Mutating a nanobody against the UPF0102 protein DCZ38_02115

The target is DCZ38_02115, a bacterial protein of the UPF0102 family, possibly just one domain of it. The site spans several strands, a helix and neighboring loops. All structures and effects here are computed by a model that predicts the complex and assesses its interface, so none is a measurement.

Target sequence: MLSSKQKIGKEIENLACAYLQQRGLRLIVANYPCKVGEVDLIMSDDQTLVFIEVRYRKNFNYGDGAATVDKNKQRRIIKAATYYLQECNLYDKVLCRFDIVAVSGVSKYELDWIKDAFWVKW

Starting nanobody: EVQLVESGGGLVQAGGSLRLSCVASGIISSGNSMAWYRQPPGNERDWVATIVAQLKVYADSVKGRFTVSRDNAKNTLYLQMNSLEPEDTATYYCWDGDRKIWGQGTLVTVSS

In silico complex, binder last:
């Protein structure tokens, strides 16, 4: 049985996924397992492969956490995305981007979709 | 345990066409990463094409001649091969990238 935190985290991720699907994205895989990192959602937006980090903040008292994914987290997401691309033979063959969906609130959730939230430095 | 079964291979003359099928014993969805590989006689297994969602990518050697597709209602992956050349002679394998399983292969022989 899932804990209360695990149920909330799953609820937030499901909400983000549904939000993006309503806006034309197609789900490929949720919670992509990778030893070098992790990706919350992998989706397609037409011919673009989108790697998505879902962020949750219960409290609105301070700044927008959606704009600040630390560099270590970014690096792990990029490593997991690269592994996925290589495993599927998609590396250098498809357009990719990294998005954030920031979810905030307690009883009524608000979602903010930040496209191209960070980039791969070559 | 999901199994993949390829069919549609055979002998065909250069310039001809074949359609390969790969039937999965379990459900495949549009999100599944599915691929075709081929192994020419005496050589290593080479990647041919990948399909995931609406994304389709091909090895340079088959672009414009081969088309990958799937029918999720039938749990079937297809490879349409046109303008076949003797260099396309190989055993063709279906690959489920999510489950990491191979099919048994189907032999394609292209005669000159």
């Amino acid at each position: 049985m899932l804990s209360s935190k695990q149920k909330i985290g799953k609820e937030i991720e499901n909400l983000a996924c549904a939000y993006l699907q309503q806006r034309g994205l197609r789900l490929i895989v949720a919670n992509y397992p990778c030893k070098v990192g992790e990706v919350d959602l992998i989706m397609s937006d037409d011919q673009t492969l989108v790697f998505i980090e879902v962020r949750y903040r219960k409290n609105f008292n301070y700044g927008d956490g959606a704009a600040t994914v630390d560099k270590n987290k970014q690096r792990r997401i990029i490593k997991a995305a690269t592994y996925y691309l290589q495993e599927c033979n998609l590396y250098d063959k498809v357009l990719c981007r990294f998005d954030i969906v920031a979810v905030s609130g307690v009883s009524k959730y608000e979602l903010d979709w930040i496209k191209d939230a960070f980039w791969v430095k070559w | 345990e999901v199994q993949l079964v390829e069919s549609g291979g055979g002998l065909v003359q250069a310039g001809g066409s074949l359609r390969l099928s790969c039937v999965a014993s379990g459900i495949i969805s549009s999100g599944n990463s599915m691929a075709w590989y081929r192994q020419p006689p005496g050589n290593e297994r080479d990647w041919v094409a990948t399909i995931v969602a609406q994304l389709k990518v091909y090895a340079d050697s088959v672009k414009g001649r081969f088309t990958v597709s799937r029918d999720n209602a039938k749990n079937t992956l297809y490879l349409q091969m046109n303008s076949l050349e003797p260099e396309d002679t190989a055993t063709y394998y279906c690959w489920d990238g999510d489950r990491k399983i191979w099919g048994q292969g189907t032999l394609v022989t292209v005669s000159s």

Numbering runs sequentially along each chain, without an antibody scheme. The target offers hydrophobic side chains (Ile28, Val29, Leu49, Leu90, Val94), a polar edge (Arg26, Ser44, Asp46, Gln47) and a helical face (Tyr84, Glu87, Cys88). The binder starts with CDR2 across the site, framework Tyr37 and Trp47 against target Asn89, and CDR3 Lys100 paired with target Glu87. Each step mutates the reference, meaning the best design so far.

The first step, G31E/V52W, comes out far behind in the prediction. Binder Val52 in CDR2 packs against target Ile28 and Leu90, while Gly31 in CDR1 only grazes target Leu27 and Ile28. The variant has no reliable docked structure. Tryptophan may be too bulky, or glutamate unwelcome beside hydrophobic residues, but the two cannot be separated.

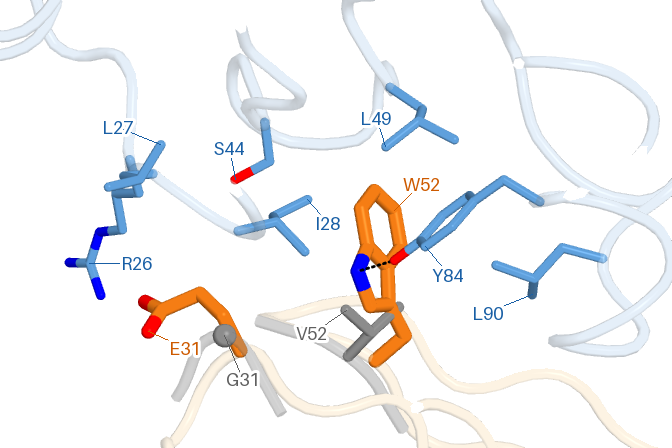
V52W and G31E near target Leu27, Ile28 and Leu90, with old side chains gray, new ones orange and target residues blue. The close-ups each come from a single predicted structure, whose polar contacts are dashed; a bond that most other predictions lack is treated as absent in the text.

With N32P/L55I, the design is expected to be a stronger binder. Binder Ile55 in CDR2 keeps the leucine's contacts with target Gln47 and Leu49 and adds Val94, so its different branching may fit this patch better. In CDR1, Pro32 brushes target Ile28, where asparagine had no stable contact, and may stiffen the loop. Either could contribute, and both enter the reference.

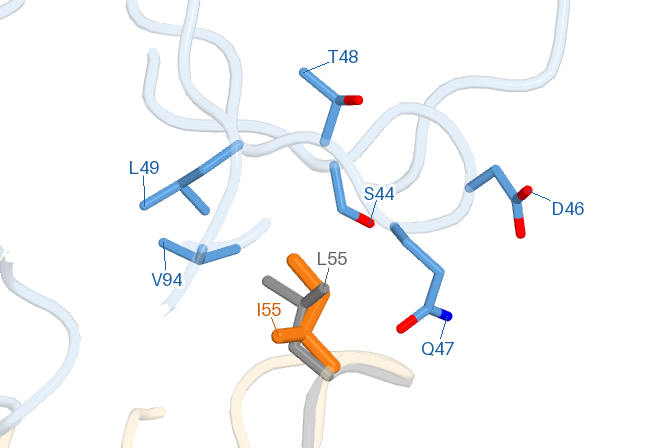
L55I beside target Gln47, Leu49 and Val94.

Next is P32Y/S33M/T50M/Q54Y, which falls far behind in the prediction. In the reference, binder Thr50 hydrogen bonds to the backbone of target Cys88, and Gln54 to target Ser44 and the Asp46 backbone. The mutations replace both polar groups and enlarge two lightly engaged CDR1 residues. Lost bonds and crowding are both plausible, but the model cannot place the variant with confidence.

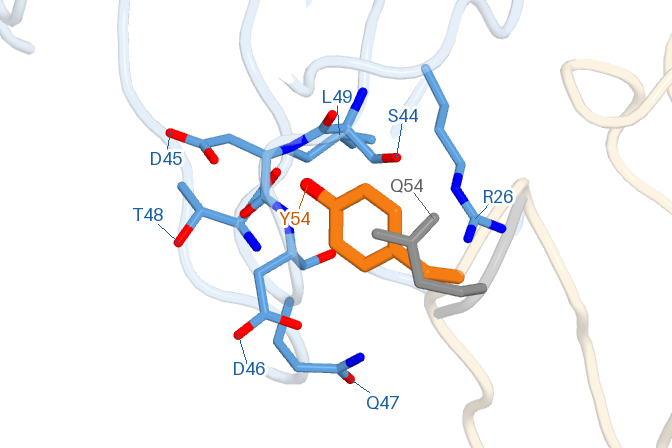
Q54Y laid onto the earlier design's pose, near target Arg26, Ser44 and Asp46.

I55Q alone is expected to give a much weaker binder. The isoleucine rests on target Gln47, Leu49 and Val94, and with glutamine no dependable complex emerges. A polar amide is probably a poor partner for the leucine and valine in that patch.

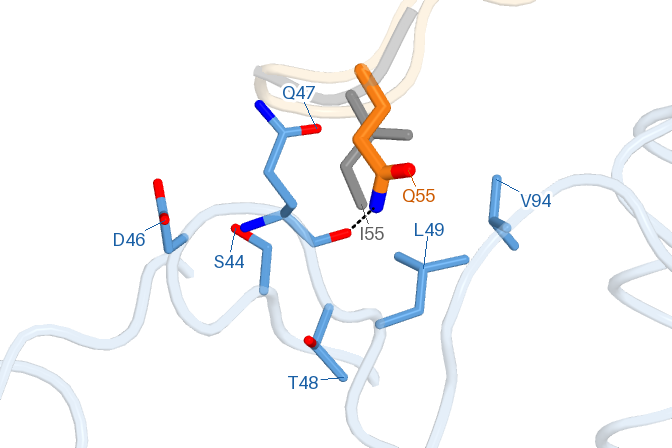
I55Q with target Gln47, Leu49 and Val94.

V57L, in CDR2, comes out far behind in the prediction. Binder Val57 contacts target Leu90 and Lys93, whereas leucine keeps only Lys93. Binder Trp47 also loses target Asn89, and Thr50 loses its bond to the Cys88 backbone. One added carbon seems enough to push neighboring contacts out of place.

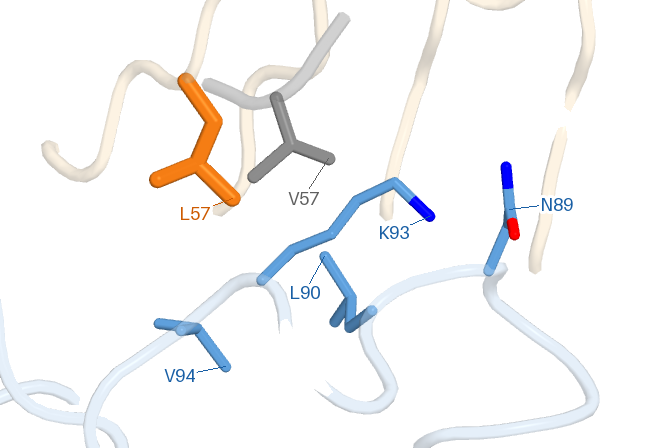
V57L next to target Leu90 and Lys93.

The combination S30T/V52E/Y58L/K100D is expected to be a far weaker binder, and it yields no trustworthy pose. Binder Ser30 and Tyr58 had only glancing contacts. The likelier problems are the acids: one replaces the valine against hydrophobic target Ile28, and the other replaces the lysine paired with target Glu87, inviting repulsion. Neither is tested alone.

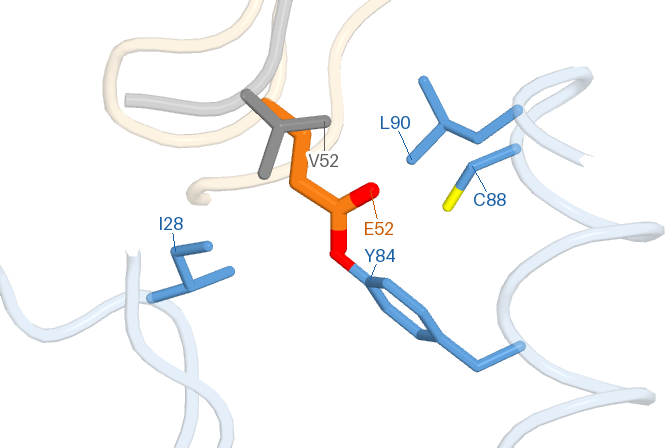
V52E laid onto the earlier design's pose, near target Ile28 and Leu90.

In the prediction, S33R/Q54W comes out behind. Binder Ser33 only skims the target helix, while Arg33 contacts Tyr84, Glu87 and Cys88, adding a salt bridge to Glu87 and a hydrogen bond to the Tyr84 backbone. Binder Trp54, however, keeps only the contact with target Arg26 and loses the glutamine's bonds to Ser44 and Asp46. That loss may outweigh the arginine's gains and some added packing on target Ile28 and Leu90.

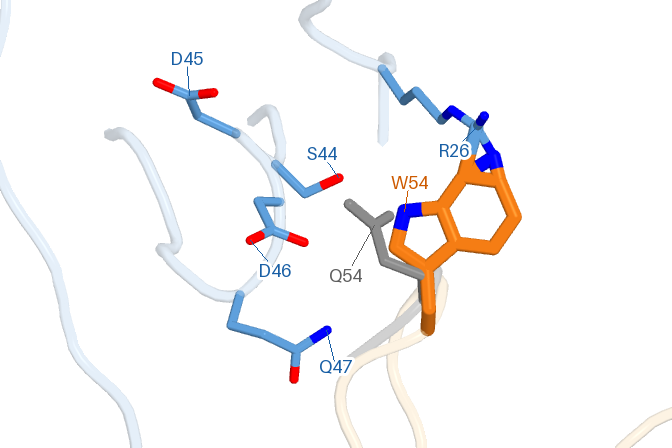
Q54W near target Arg26, Ser44 and Asp46.

The single mutation K100M is expected to make a much weaker binder. Methionine has roughly lysine's reach but no charge, so it cannot form the salt bridge to target Glu87, and the docking becomes uncertain. This suggests that the charge pair matters to the current reference.

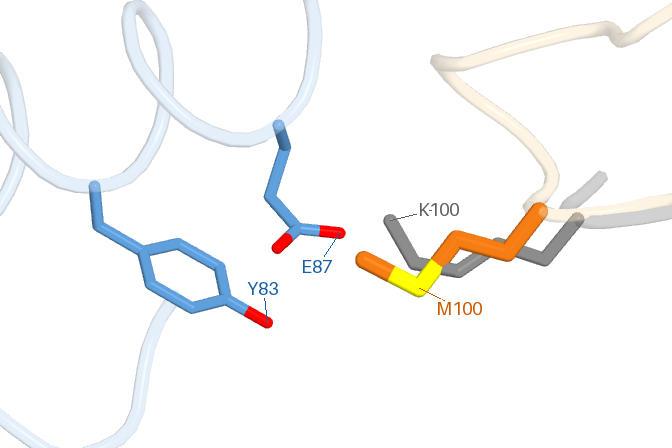
K100M beside target Tyr83 and Glu87.

G97H, in CDR3, comes out ahead in the prediction. The glycine has no consistent contact, but the histidine ring lies against target Glu87 and Cys88, apparently filling space beside the helix. Binder Pro32 now packs against target Ile28, and Ser33 hydrogen bonds to target Tyr84, although Lys100 no longer holds Glu87 steadily. His97 joins the reference.

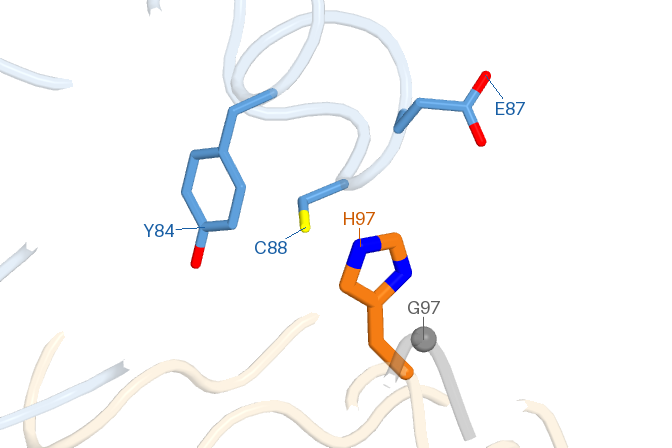
G97H with target Tyr84, Glu87 and Cys88.

D98L/K100R comes out about level in the prediction. Binder Arg100 restores the salt bridge to target Glu87, and Thr50 gains contact with target Leu90. Binder Asp98 grazed target Ile28 and Val29, but Leu98 finds no steady partner, and the contacts just gained by Pro32 and Ser33 disappear. Gains and losses seem to cancel, and the reference stays.

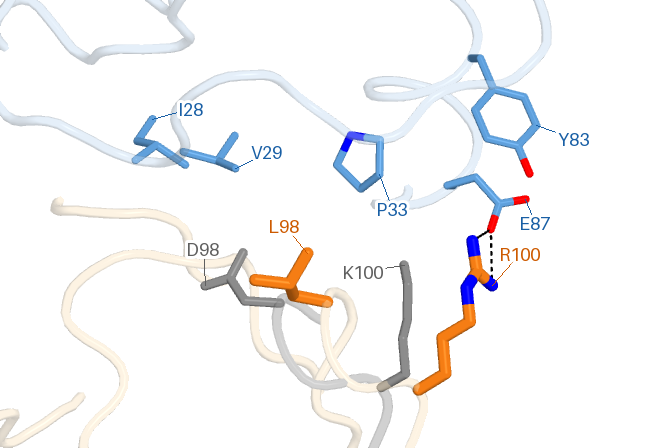
K100R and D98L near target Ile28, Val29 and Glu87.

G31P/V57G/D98L/K100R is expected to be a stronger binder. Arg100 again pairs with target Glu87, and this time Leu98 settles against target Val29 and Tyr32, a suitably nonpolar setting. Gly57 gives up the valine's packing and only brushes target Leu90, while Pro31, like the glycine before it, has no stable contact. Binder Thr50 gains target Leu90 and Ile55 gains target Thr48, though His97 loses Glu87.

The difference from the previous step is G31P/V57G, so one or both matter in this background, perhaps by shaping CDR1 or letting CDR2 sit closer. All four mutations are carried forward.

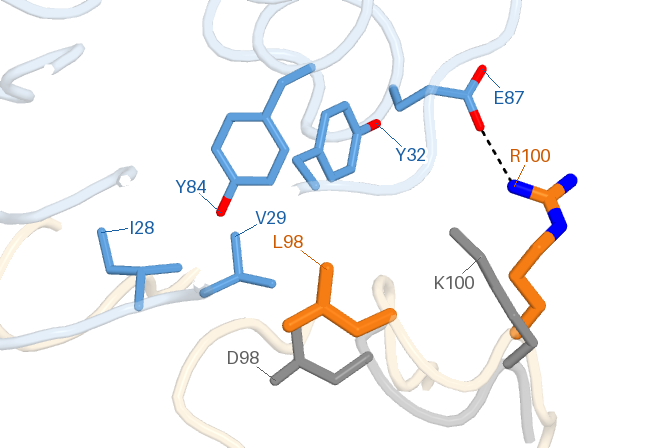
D98L and K100R with target Val29, Tyr32 and Glu87.

Q54G/L98D lands far behind in the prediction, without a convincing complex. Glycine removes the side chain with which binder Gln54 engages target Arg26, Ser44 and Asp46, and aspartate puts a charge where Leu98 meets target Val29 and Tyr32. Earlier references tolerate Asp98, which makes the lost glutamine the likelier cause, though the background has changed.

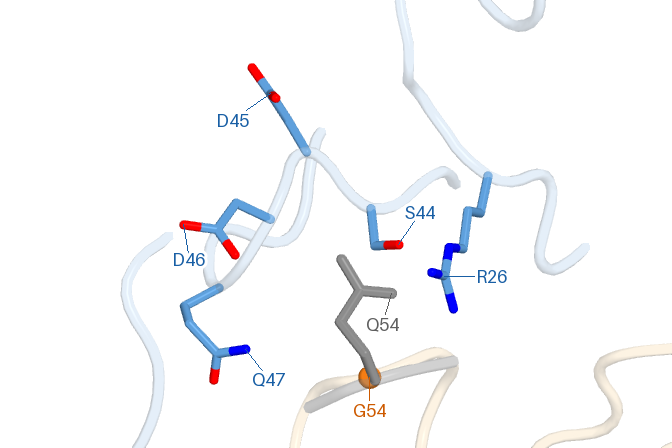
Q54G laid onto the earlier design's pose, near target Arg26, Ser44 and Asp46.

The CDR2 set T50I/V52L/Q54G/I55V is expected to give a far weaker binder. It removes the hydroxyl of binder Thr50 and the amide of Gln54, both at hydrogen bonding positions, and reshapes the side chains facing target Ile28 and Leu49. No reliable pose remains to show which change costs most.

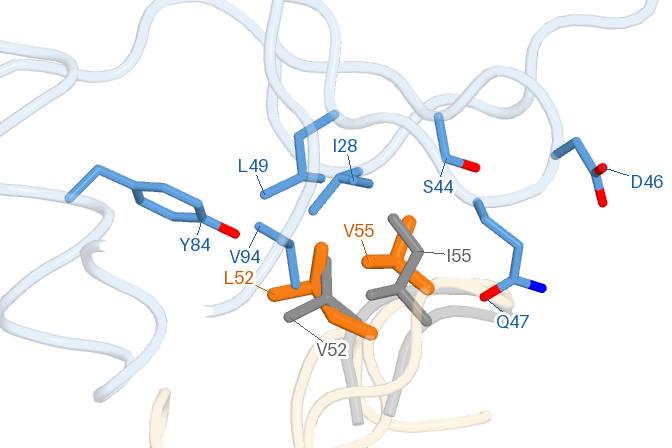
I55V and V52L near target Ile28, Leu49 and Val94.

With A53S/I55L, the design comes out behind in the prediction. In CDR2, binder Ser53 hydrogen bonds to target Ser44, which alanine only grazed. Leu55 keeps target Gln47, Thr48 and Val94 but loses Leu49, and binder Gln54 loses its contact with target Arg26 and its backbone bond to Gln47. The new bond apparently fails to make up for a loosened loop.

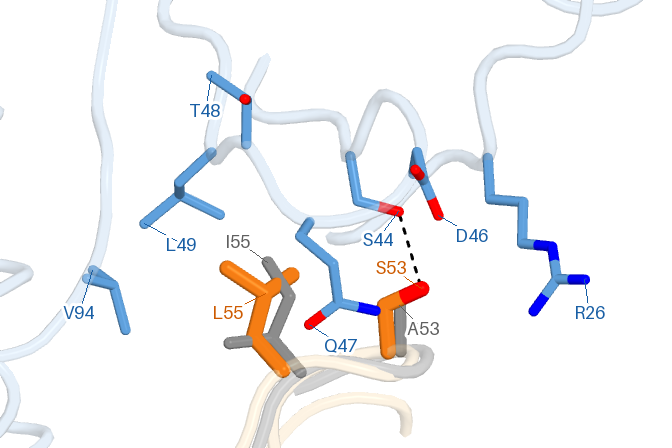
I55L and A53S with target Ser44, Gln47, Leu49 and Val94.

On its own, I55V is expected to be a weaker binder. Valine still meets target Gln47, Leu49 and Val94 but no longer Thr48. Binder Ser33 loses its bond to target Tyr84, while Asp60 gains a salt bridge to target Lys93. Valine shares isoleucine's branching and is one carbon shorter, so reach seems to matter here.

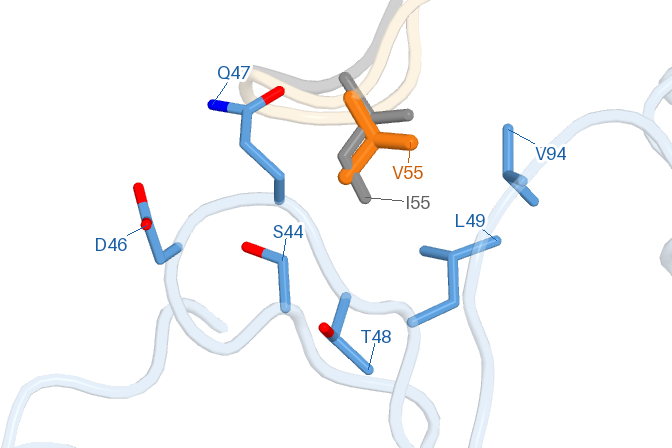
I55V beside target Gln47, Thr48, Leu49 and Val94.

A53V/G57A comes out roughly even in the prediction. Binder Val53 turns light contacts with target Arg26, Ile28 and Ser44 into real packing, Ala57 meets target Lys93, and Leu98 gains target Ile28. In exchange, Gln54 loses target Arg26 and Ile55 loses target Thr48. The contacts appear to be redistributed without net benefit, and the reference is unchanged.

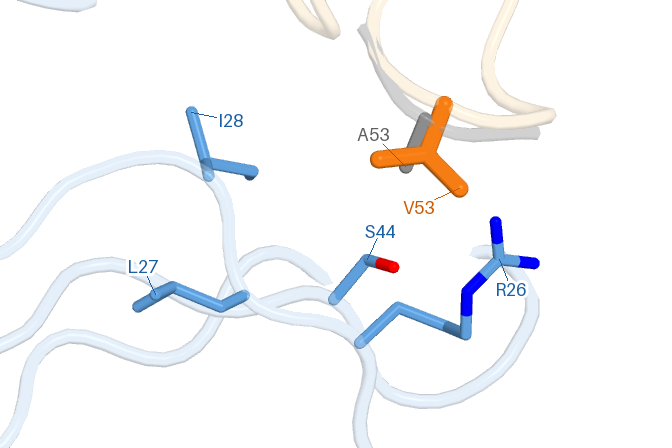
A53V among target Arg26, Ile28 and Ser44.

The best design overall is G31P/N32P/L55I/V57G/G97H/D98L/K100R. It has a confidently modelled interface and is expected to be a much stronger binder than the starting nanobody.

Final nanobody: EVQLVESGGGLVQAGGSLRLSCVASGIISSPPSMAWYRQPPGNERDWVATIVAQIKGYADSVKGRFTVSRDNAKNTLYLQMNSLEPEDTATYYCWDHLRRIWGQGTLVTVSS

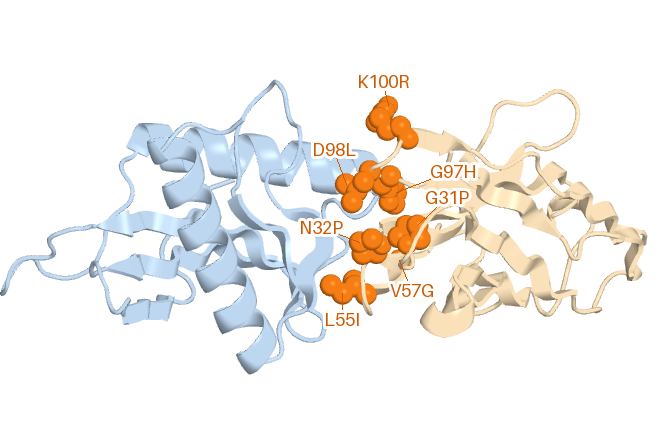
The final complex, with the target pale blue, the binder pale orange and side chains that differ from the start as orange spheres.

Against this target, the predictions favor isoleucine at binder position 55, facing target Gln47, Thr48, Leu49 and Val94, over shorter or polar side chains. They favor keeping Gln54 for hydrogen bonds to target Ser44 and Asp46, Thr50 for the Cys88 backbone and Val52 for Ile28, though these three are only ever replaced alongside other mutations. Framework Tyr37 and Trp47, never mutated, hold target Asn89 and Lys93.

At the target helix, the favored arrangement is histidine at binder position 97 against Cys88, a positive charge at 100 for Glu87, and Ser33 bonding to Tyr84. Binder Pro32 covers target Ile28, and Leu98 covers target Val29 and Tyr32 in the design that also carries Pro31 and Gly57. The predictions argue against a side chain larger than valine at 57, removing the positive charge at 100, putting polar groups on the hydrophobic patches, and trading the hydrogen bonds of CDR2 for extra bulk.